Shaping a minibinder for a chromosome partitioning protein

This site on the chromosome partitioning protein of Salinibacter ruber mixes greasy helical surfaces with charged side chains and polar loops. A binder has to cover the nonpolar parts while leaving each polar group either a partner or access to water. Ours is a helical minibinder of 64 residues.

Target sequence: MGRIALINNKGGVGKTTTATHLADGFVREGRDALLVDLDAQASASLSLGCEREDLEPSIATCLYEEISVEKVIRTPPGSDVDLITGSARLQNADVRLAGELGRERILQEVLKEVDSQYDHVILDCPPSLSLIPINAIVASDWLVVPVEPHYLALEGVGSMLDTVESIKKEIGDSARLLGIVVTRADFRAKATKQAIEMLRREHGDTIFDTVVRGNVRVSEASSYGTTVFNHSPNSTGAEAYHKLTKEVLNRLDQ

Starting binder sequence: MKTFAEDALELLKEALEAGPEAIPEFQKKFIEILKKHGLGEAYTEEEANQSFNFLYNLYLYAKR

Predicted starting complex, target first:
């Protein structure tokens, strides 16, 4: 099936929340899904109820010690999605992998073992710009880019996506943009609608129709170690991520 | 007039030829390209440096 990387160069844009909710949403839509937490802070793992002292074995185990990914897959307390946890050991990936031939492809190689087991593999990438995000892009078929609806931030994202596309033209074979999802929207702000309309004017059908608004129930769910689907299933946050899940699956199935 | 993407790609080509020890110099030039295109306030210095490093590493991979 396919691998999806959640990327953005800015922190705090709801990337991890989007990753965990798509992964849980895919399972709730009857898909076999694996979530891979590539963050040294293990935010996705912790938000799904894993304990800090119980993160190992992790994706770092597979990348550094050549252990099969099947030995590190677990089911977190907060979702039925399969998970490979993040780890603080990822913080020094550039140093640990510096001498490896094909170091940008290590994640791709270790994930090949599970290609037949999952319909979807979701990679939650750190905002850092080290070897780990490059591994995620190389390993992925699709990119999903969460953005906040701030005018200059959206213009900046558009400019960065144009640059990525220009680089892609030179290589001919890279992960494709599946879409941009606007997150943490506050429609009480006048600029929010204008920013979204501008982004859609410039990037058209690459912007998901679903907009995820700021929602206290979504942040509460993370504190309880689960997704909003479990925590507040009737909330507007649960509805938004359900719609986003279906929209993402529709684009993937085309 | 060059687009942001055209300026950025040209900068990345120069940065790759100069090697990794020149990255701090090219991070500063990237900030100037952001300013040239009206994006100087869209990114903090840290965010701009991170964005440059991401694009640089993606371009480096593309050239292998």
């Amino acid at each position: 099936m396919g691998r999806i990387a959640l990327i953005n160069n800015k922190g705090g844009v709801g990337k991890t929340t989007t990753a965990t909710h798509l992964a849980d949403g895919f399972v709730r839509e009857g898909r076999d899904a694996l979530l891979v937490d590539l963050d040294a802070q293990a935010s996705a793992s912790l938000s799904l109820g894993c304990e800090r002292e119980d993160l190992e074995p992790s994706i770092a185990t597979c990348l550094y010690e050549e252990i099969s990914v099947e030995k590190v897959i677990r089911t977190p307390p907060g979702s039925d999605v399969d998970l490979i946890t993040g780890s603080a050991r990822l913080q020094n990936a550039d140093v640990r992998l510096a001498g490896e031939l094909g170091r940008e492809r290590i994640l791709q190689e270790v994930l090949k073992e599970v290609d037949s087991q999952y319909d979807h593999v979701i990679l939650d990438c750190p905002p850092s710009l080290s070897l780990i995000p490059i591994n995620a892009i190389v390993a992925s078929d699709w990119l999903v880019v969460p953005v906040e609806p701030h005018y200059l931030a959206l213009e900046g994202v558009g400019s960065m996506l144009d640059t990525v596309e220009s680089i892609k033209k030179e290589i001919g074979d890279s992960a494709r943009l599946l879409g941009i999802v606007v997150t943490r929207a506050d429609f009480r702000a006048k600029a929010t609608k204008q920013a979204i309309e501008m982004l859609r004017r410039e990037h058209g059908d690459t912007i998901f129709d679903t907009v995820v608004r700021g929602n206290v129930r979504v942040s509460e769910a993370s504190s309880y170690g689960t997704t909003v689907f479990n925590h507040s299933p009737n909330s507007t946050g649960a509805e938004a991520y359900h719609k986003l899940t279906k929209e993402v699956l529709n684009r993937l199935d085309q | 007039m060059k687009t942001f993407a055209e300026d950025a790609l040209e900068l990345l080509k120069e940065a790759l030829e100069a090697g990794p020890e020149a990255i701090p110099e090219f991070q500063k030039k990237f900030i100037e390209i952001l300013k040239k295109h009206g994006l100087g306030e869209a990114y903090t210095e840290e965010e701009a440096n991170q964005s440059f490093n991401f694009l640089y590493n993606l371009y480096l991979y593309a050239k292998r």

All structures and binding effects here are computed, not measured. Each candidate is built on and compared with the working design, the best sequence so far.

We begin by changing alanine 5 to lysine and leucine 9 to isoleucine, both in the binder's first helix. Predicted affinity goes up, and both changes are kept. Alanine lies against target Asp162 and Thr163, whereas lysine meets Asp162 and Ser166, plausibly benefiting from the nearby negative charge. Position 9 only grazes the target either way. Elsewhere, binder Phe54 and Tyr61 gain packing while Lys13 loses its salt bridge, so the cause is hard to isolate.

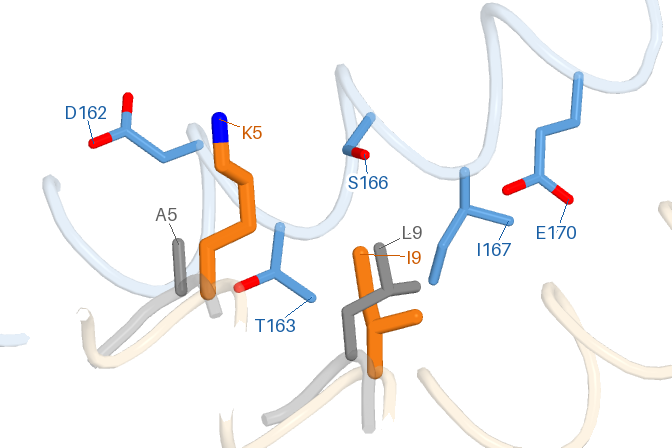
Alanine 5 to lysine and leucine 9 to isoleucine, old side chains gray and new ones orange, with target Asp162, Thr163 and Ser166 in blue. Dashes in these pictures mark polar contacts in a single prediction; the text goes by what most predictions agree on, which may be fewer bonds.

Changing glutamine 50 to asparagine, in the third helix, places the candidate above the working design in the predictions, and it carries forward. The shorter amide rests on target Ser128 instead of Leu129, perhaps a better match for a polar group. Binder Leu58 also reaches target Ile171, although binder Phe54 leaves Leu129.

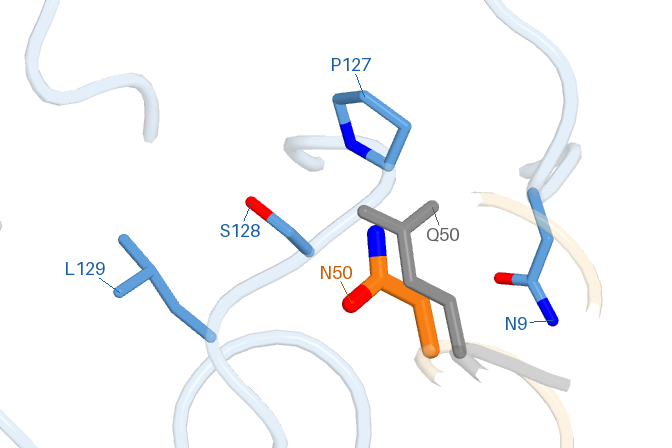
Glutamine 50 to asparagine, beside target Ser128 and Leu129.

With tyrosine 59 to histidine, further along that helix, the binder is expected to perform far worse, so tyrosine stays. Both rings lie against target Ile167, and the contacts alone do not explain the drop. The smaller, more polar histidine may cover that greasy side chain poorly.

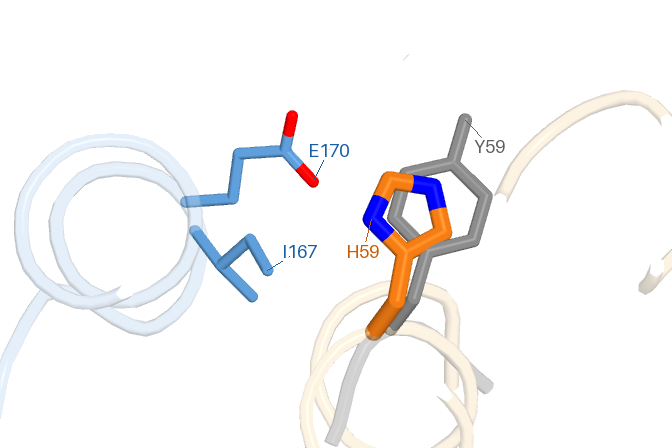
Tyrosine 59 to histidine, beside target Ile167 and Glu170.

The complex carrying alanine 8 to leucine and leucine 12 to valine is predicted to bind far less tightly, and neither change is kept. The original first-helix residues just brush target Thr163 and Ile167, respectively. The candidate cannot be placed reliably on the target. Extra bulk at position 8 or valine's weak preference for helices could be responsible.

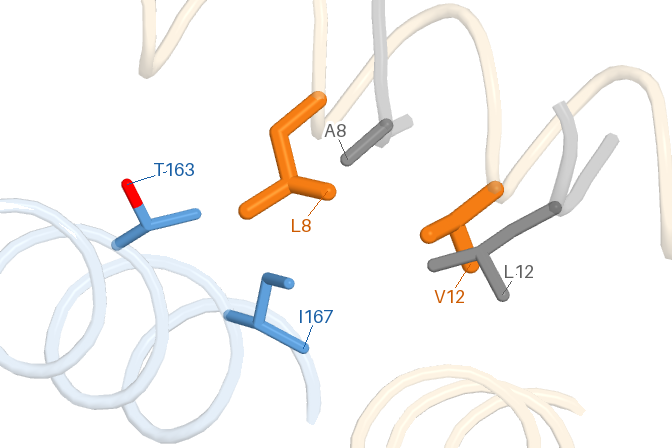
Alanine 8 to leucine and leucine 12 to valine, near target Thr163 and Ile167.

Next come phenylalanine 4 to glutamine in the first helix and leucine 34 to isoleucine in the second. Predicted affinity falls sharply, and the working design stands. Phenylalanine covers target Ser159 and Met160, while the leucine skims Met160. No dependable binding arrangement emerges afterward. Losing an aromatic partner for methionine is a reasonable suspect, but the two changes cannot be separated.

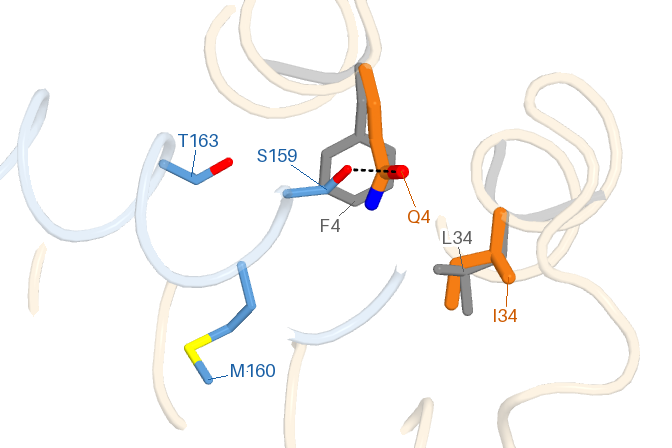
Phenylalanine 4 to glutamine and leucine 34 to isoleucine, near target Ser159 and Met160.

Glycine 38 to serine, in a loop, with alanine 62 to asparagine, in the third helix, ranks far below the working design in the calculations and is dropped. Position 38 still grazes target Leu152, and position 62 still meets target Ile171. Nearby contacts shift, however: binder Leu58 loses Ile171, and binder Tyr61 trades target Val138 for Arg103. Binder Ser51 also loses its hydrogen bond to target Asn9. An amide may fit badly where alanine's methyl group sits.

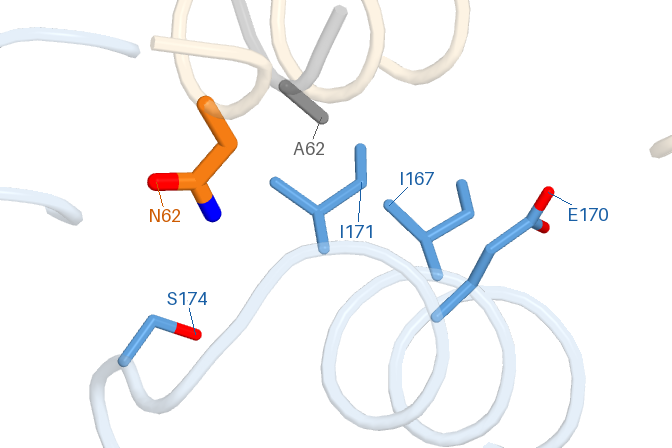
Alanine 62 to asparagine, near target Ile167, Glu170 and Ile171.

The form with alanine 42 to tyrosine and tyrosine 61 to phenylalanine is predicted to perform better and becomes the working design. In the loop, position 42 keeps its backbone hydrogen bond to target Lys10 and its contact with Leu152, and now also lies against Lys10, His150 and Ala153. In the third helix, position 61 keeps target Glu104 and Ile171 and exchanges Val138 for Arg105. Binder Glu47 gains a hydrogen bond to the backbone of target Gly11. The loop's broader coverage is an attractive explanation, though either change could contribute.

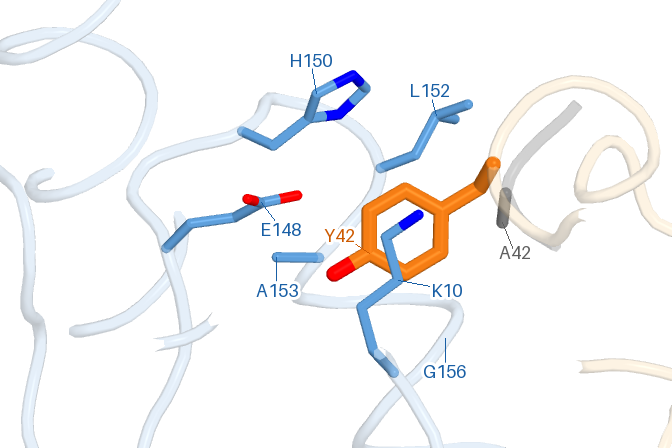
Alanine 42 to tyrosine, among target Lys10, His150, Leu152 and Ala153.

With asparagine 53 to isoleucine and phenylalanine 54 to leucine, both in the third helix, the modelled complex binds much less tightly, and the pair is discarded. Position 53 loses its faint contact with target Ser130. Leucine retains phenylalanine's target partners, Pro133, Ile134 and Ile137, but may fill the space between them less well. Packing also rearranges around binder Asn57, Leu58 and Phe61.

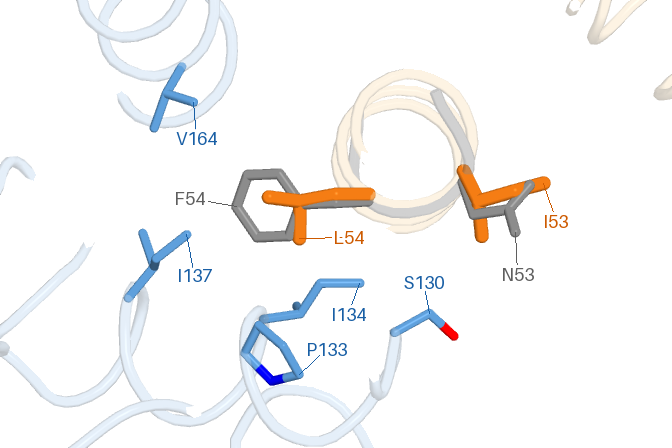
Asparagine 53 to isoleucine and phenylalanine 54 to leucine, near target Ser130, Pro133, Ile134 and Ile137.

Alanine 8 to methionine with asparagine 53 to histidine lowers predicted affinity, so neither is adopted. Before and after, these positions make only glancing contact with target Thr163 and Ser130, respectively. The larger side chains add no firm contact, and binder Asn57 loses its packing against Ser130, which may account for the decline.

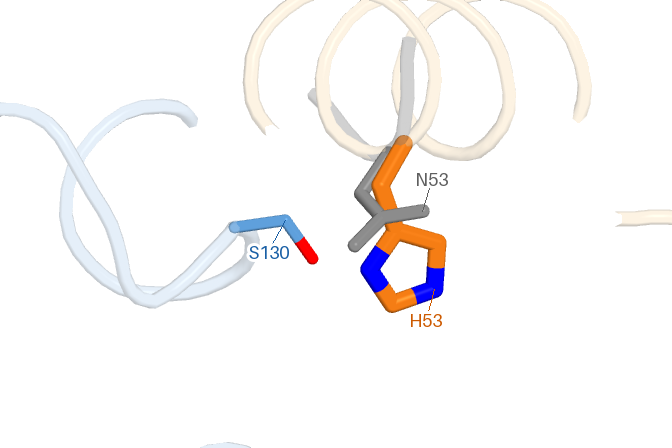
Asparagine 53 to histidine, beside target Ser130.

Tyrosine 42 to glutamine with lysine 63 to arginine lands far below the working design in the predictions and is set aside. The tyrosine spreads across the target patch around His150 and Leu152, and the lysine, at the end of the third helix, forms a salt bridge with target Glu170. The candidate's placement is too uncertain to read contacts from. Arginine preserves the charge, so suspicion falls on the lost ring, without proof.

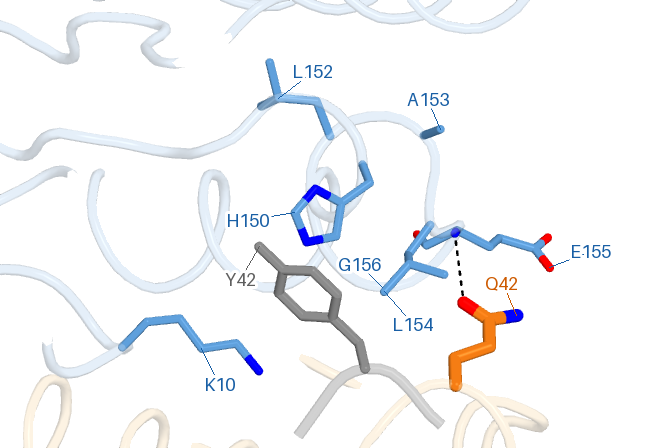
Tyrosine 42 to glutamine, near target Lys10, His150, Leu152 and Ala153.

Given tyrosine 42 to glutamate and alanine 62 to proline, the binder is expected to perform far worse, and both are rejected. Again there is no trustworthy bound structure. Glutamate would put a charge where the ring covers target Leu152 and Ala153. Proline, which cannot donate a backbone hydrogen bond, could distort the helix where alanine meets target Ile171.

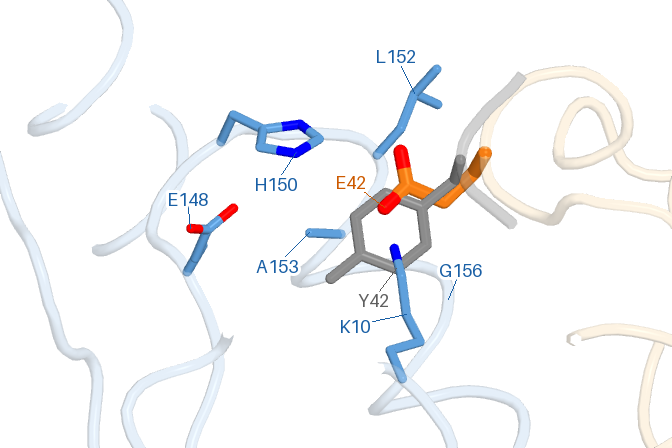
Tyrosine 42 to glutamate, near target Lys10, Glu148, His150 and Leu152.

Asparagine 57 to tyrosine, in the third helix, gives a complex predicted to bind far less tightly, so asparagine remains. The amide sits against target Ser130 and hydrogen bonds to it, whereas tyrosine loses both interactions and merely brushes target Ile134. This single change suggests that a compact polar partner suits the spot better than a large ring.

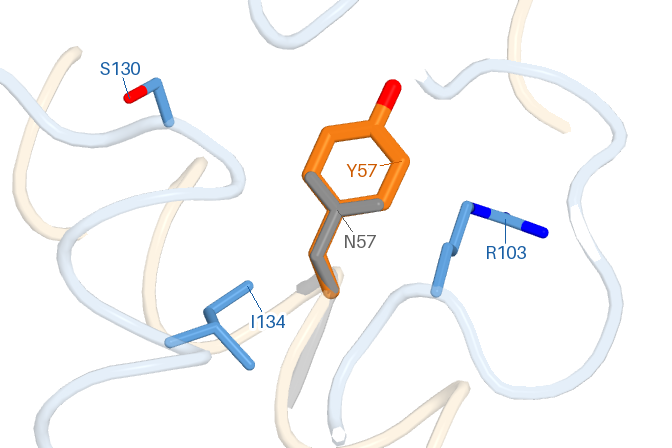
Asparagine 57 to tyrosine, near target Arg103, Ser130 and Ile134.

For tyrosine 42 to isoleucine with serine 51 to isoleucine, predicted affinity goes down, and the working design holds. Position 42 keeps its backbone hydrogen bond, which needs no particular side chain, but its packing shrinks to target Leu152. In the third helix, position 51 still touches target Asn9 and Met160 but has no hydroxyl to bond with Asn9. Binder Tyr43 also loses its hydrogen bond. Any of these losses could matter.

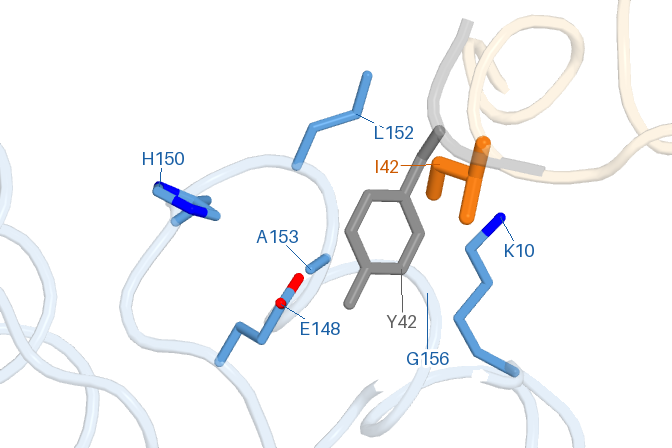
Tyrosine 42 to isoleucine, near target Lys10, His150, Leu152 and Ala153.

The calculations put tyrosine 43 to glutamine below the working design, and tyrosine is retained. This loop residue rests on target Lys10, Gly156 and Met160 and hydrogen bonds to the Gly156 backbone. Glutamine gives these up and scarcely reaches target Asn9. Tyrosine seems to supply both a packing surface and a well-placed polar group.

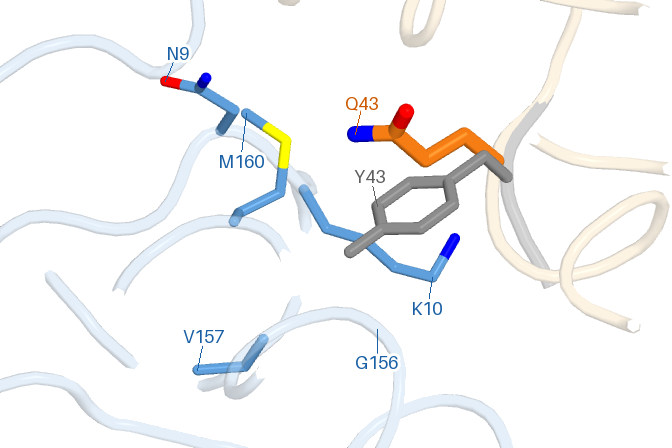
Tyrosine 43 to glutamine, near target Asn9, Lys10, Gly156 and Met160.

The leucine 34 to arginine form is predicted to perform far worse and is not kept. Leucine only skims target Met160, and arginine finds no stable target partner. Despite some gains elsewhere, binder Phe30 and Tyr43 both lose Met160, and Tyr43 loses its hydrogen bond. The leucine probably supports these neighbors in a way a long, charged side chain cannot.

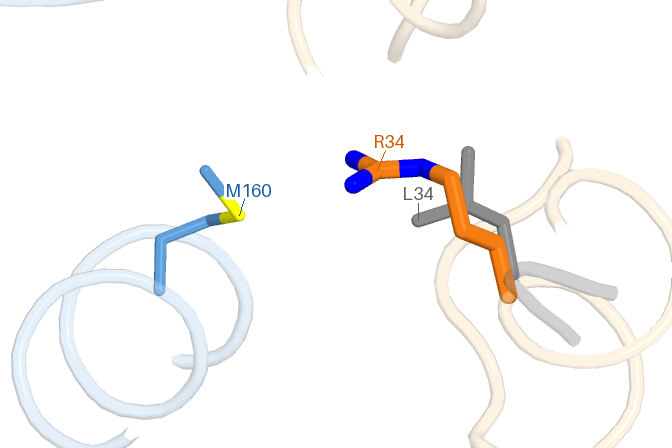
Leucine 34 to arginine, beside target Met160.

With phenylalanine 54 to tyrosine and lysine 63 to tyrosine, the modelled complex binds much less tightly, leaving the working design unchanged. Position 54 keeps its partners and adds target Val164, but brings a hydroxyl into nonpolar surroundings. Position 63 trades its salt bridge to target Glu170 for simple packing. Binder Ile9 and Ala62 also lose contacts. Burying the hydroxyl or removing the charge could each be costly.

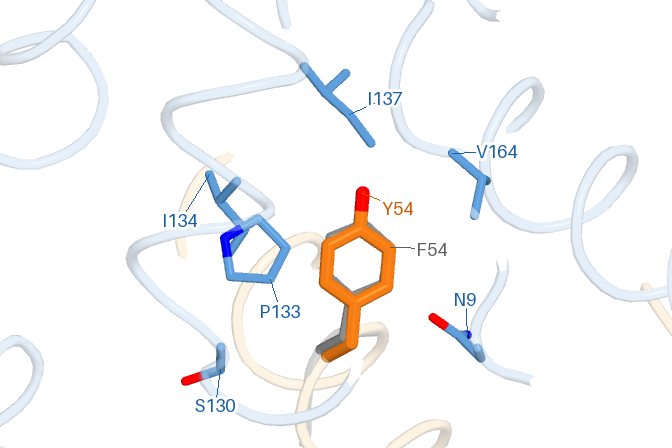
Phenylalanine 54 to tyrosine, among target Pro133, Ile134, Ile137 and Val164.

The best design overall carries Lys5, Ile9, Tyr42, Asn50 and Phe61. It is predicted to be far better than the start, and its interface is modelled with confidence.

Final binder sequence: MKTFKEDAIELLKEALEAGPEAIPEFQKKFIEILKKHGLGEYYTEEEANNSFNFLYNLYLFAKR

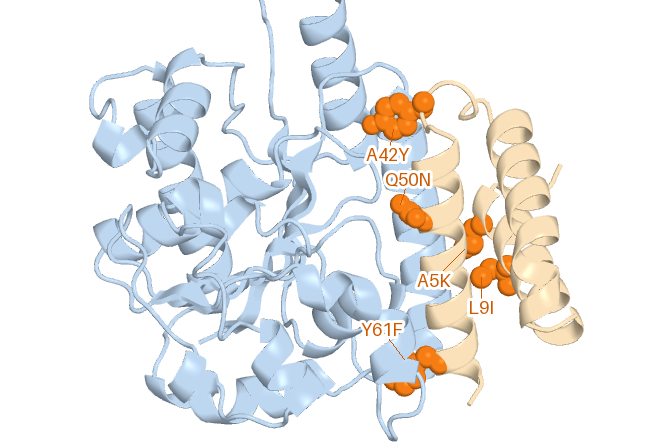
The final complex, with the target pale blue, the binder pale orange and side chains that differ from the start as orange spheres.

The predictions favor aromatic and aliphatic cover for this target's helices. Binder Phe4, Phe30 and Tyr43 gather around target Met160, apparently supported by binder Leu34. Binder Phe54 covers target Pro133, Ile134 and Ile137, while binder Leu58, Tyr59, Phe61 and the small Ala62 cover the stretch around target Ile167 and Ile171. In the binder's loop, tyrosine is favored at both 42 and 43.

Around that packing, the favored design uses short polar side chains at positions 50, 51 and 57, facing target Ser128, Asn9 and Ser130. Binder Glu47, Lys63 and Arg64 pair with the opposite charges of target Lys10, Glu170 and Glu104. The predictions argue against replacing the rings at 43 and 59 with smaller polar groups, putting arginine at 34, or placing a large ring at 57. More tentatively, since these changes come in pairs, they discourage extra bulk at 8 and 53, loss of the ring at 4 or 42, and departures from Phe54 or Ala62.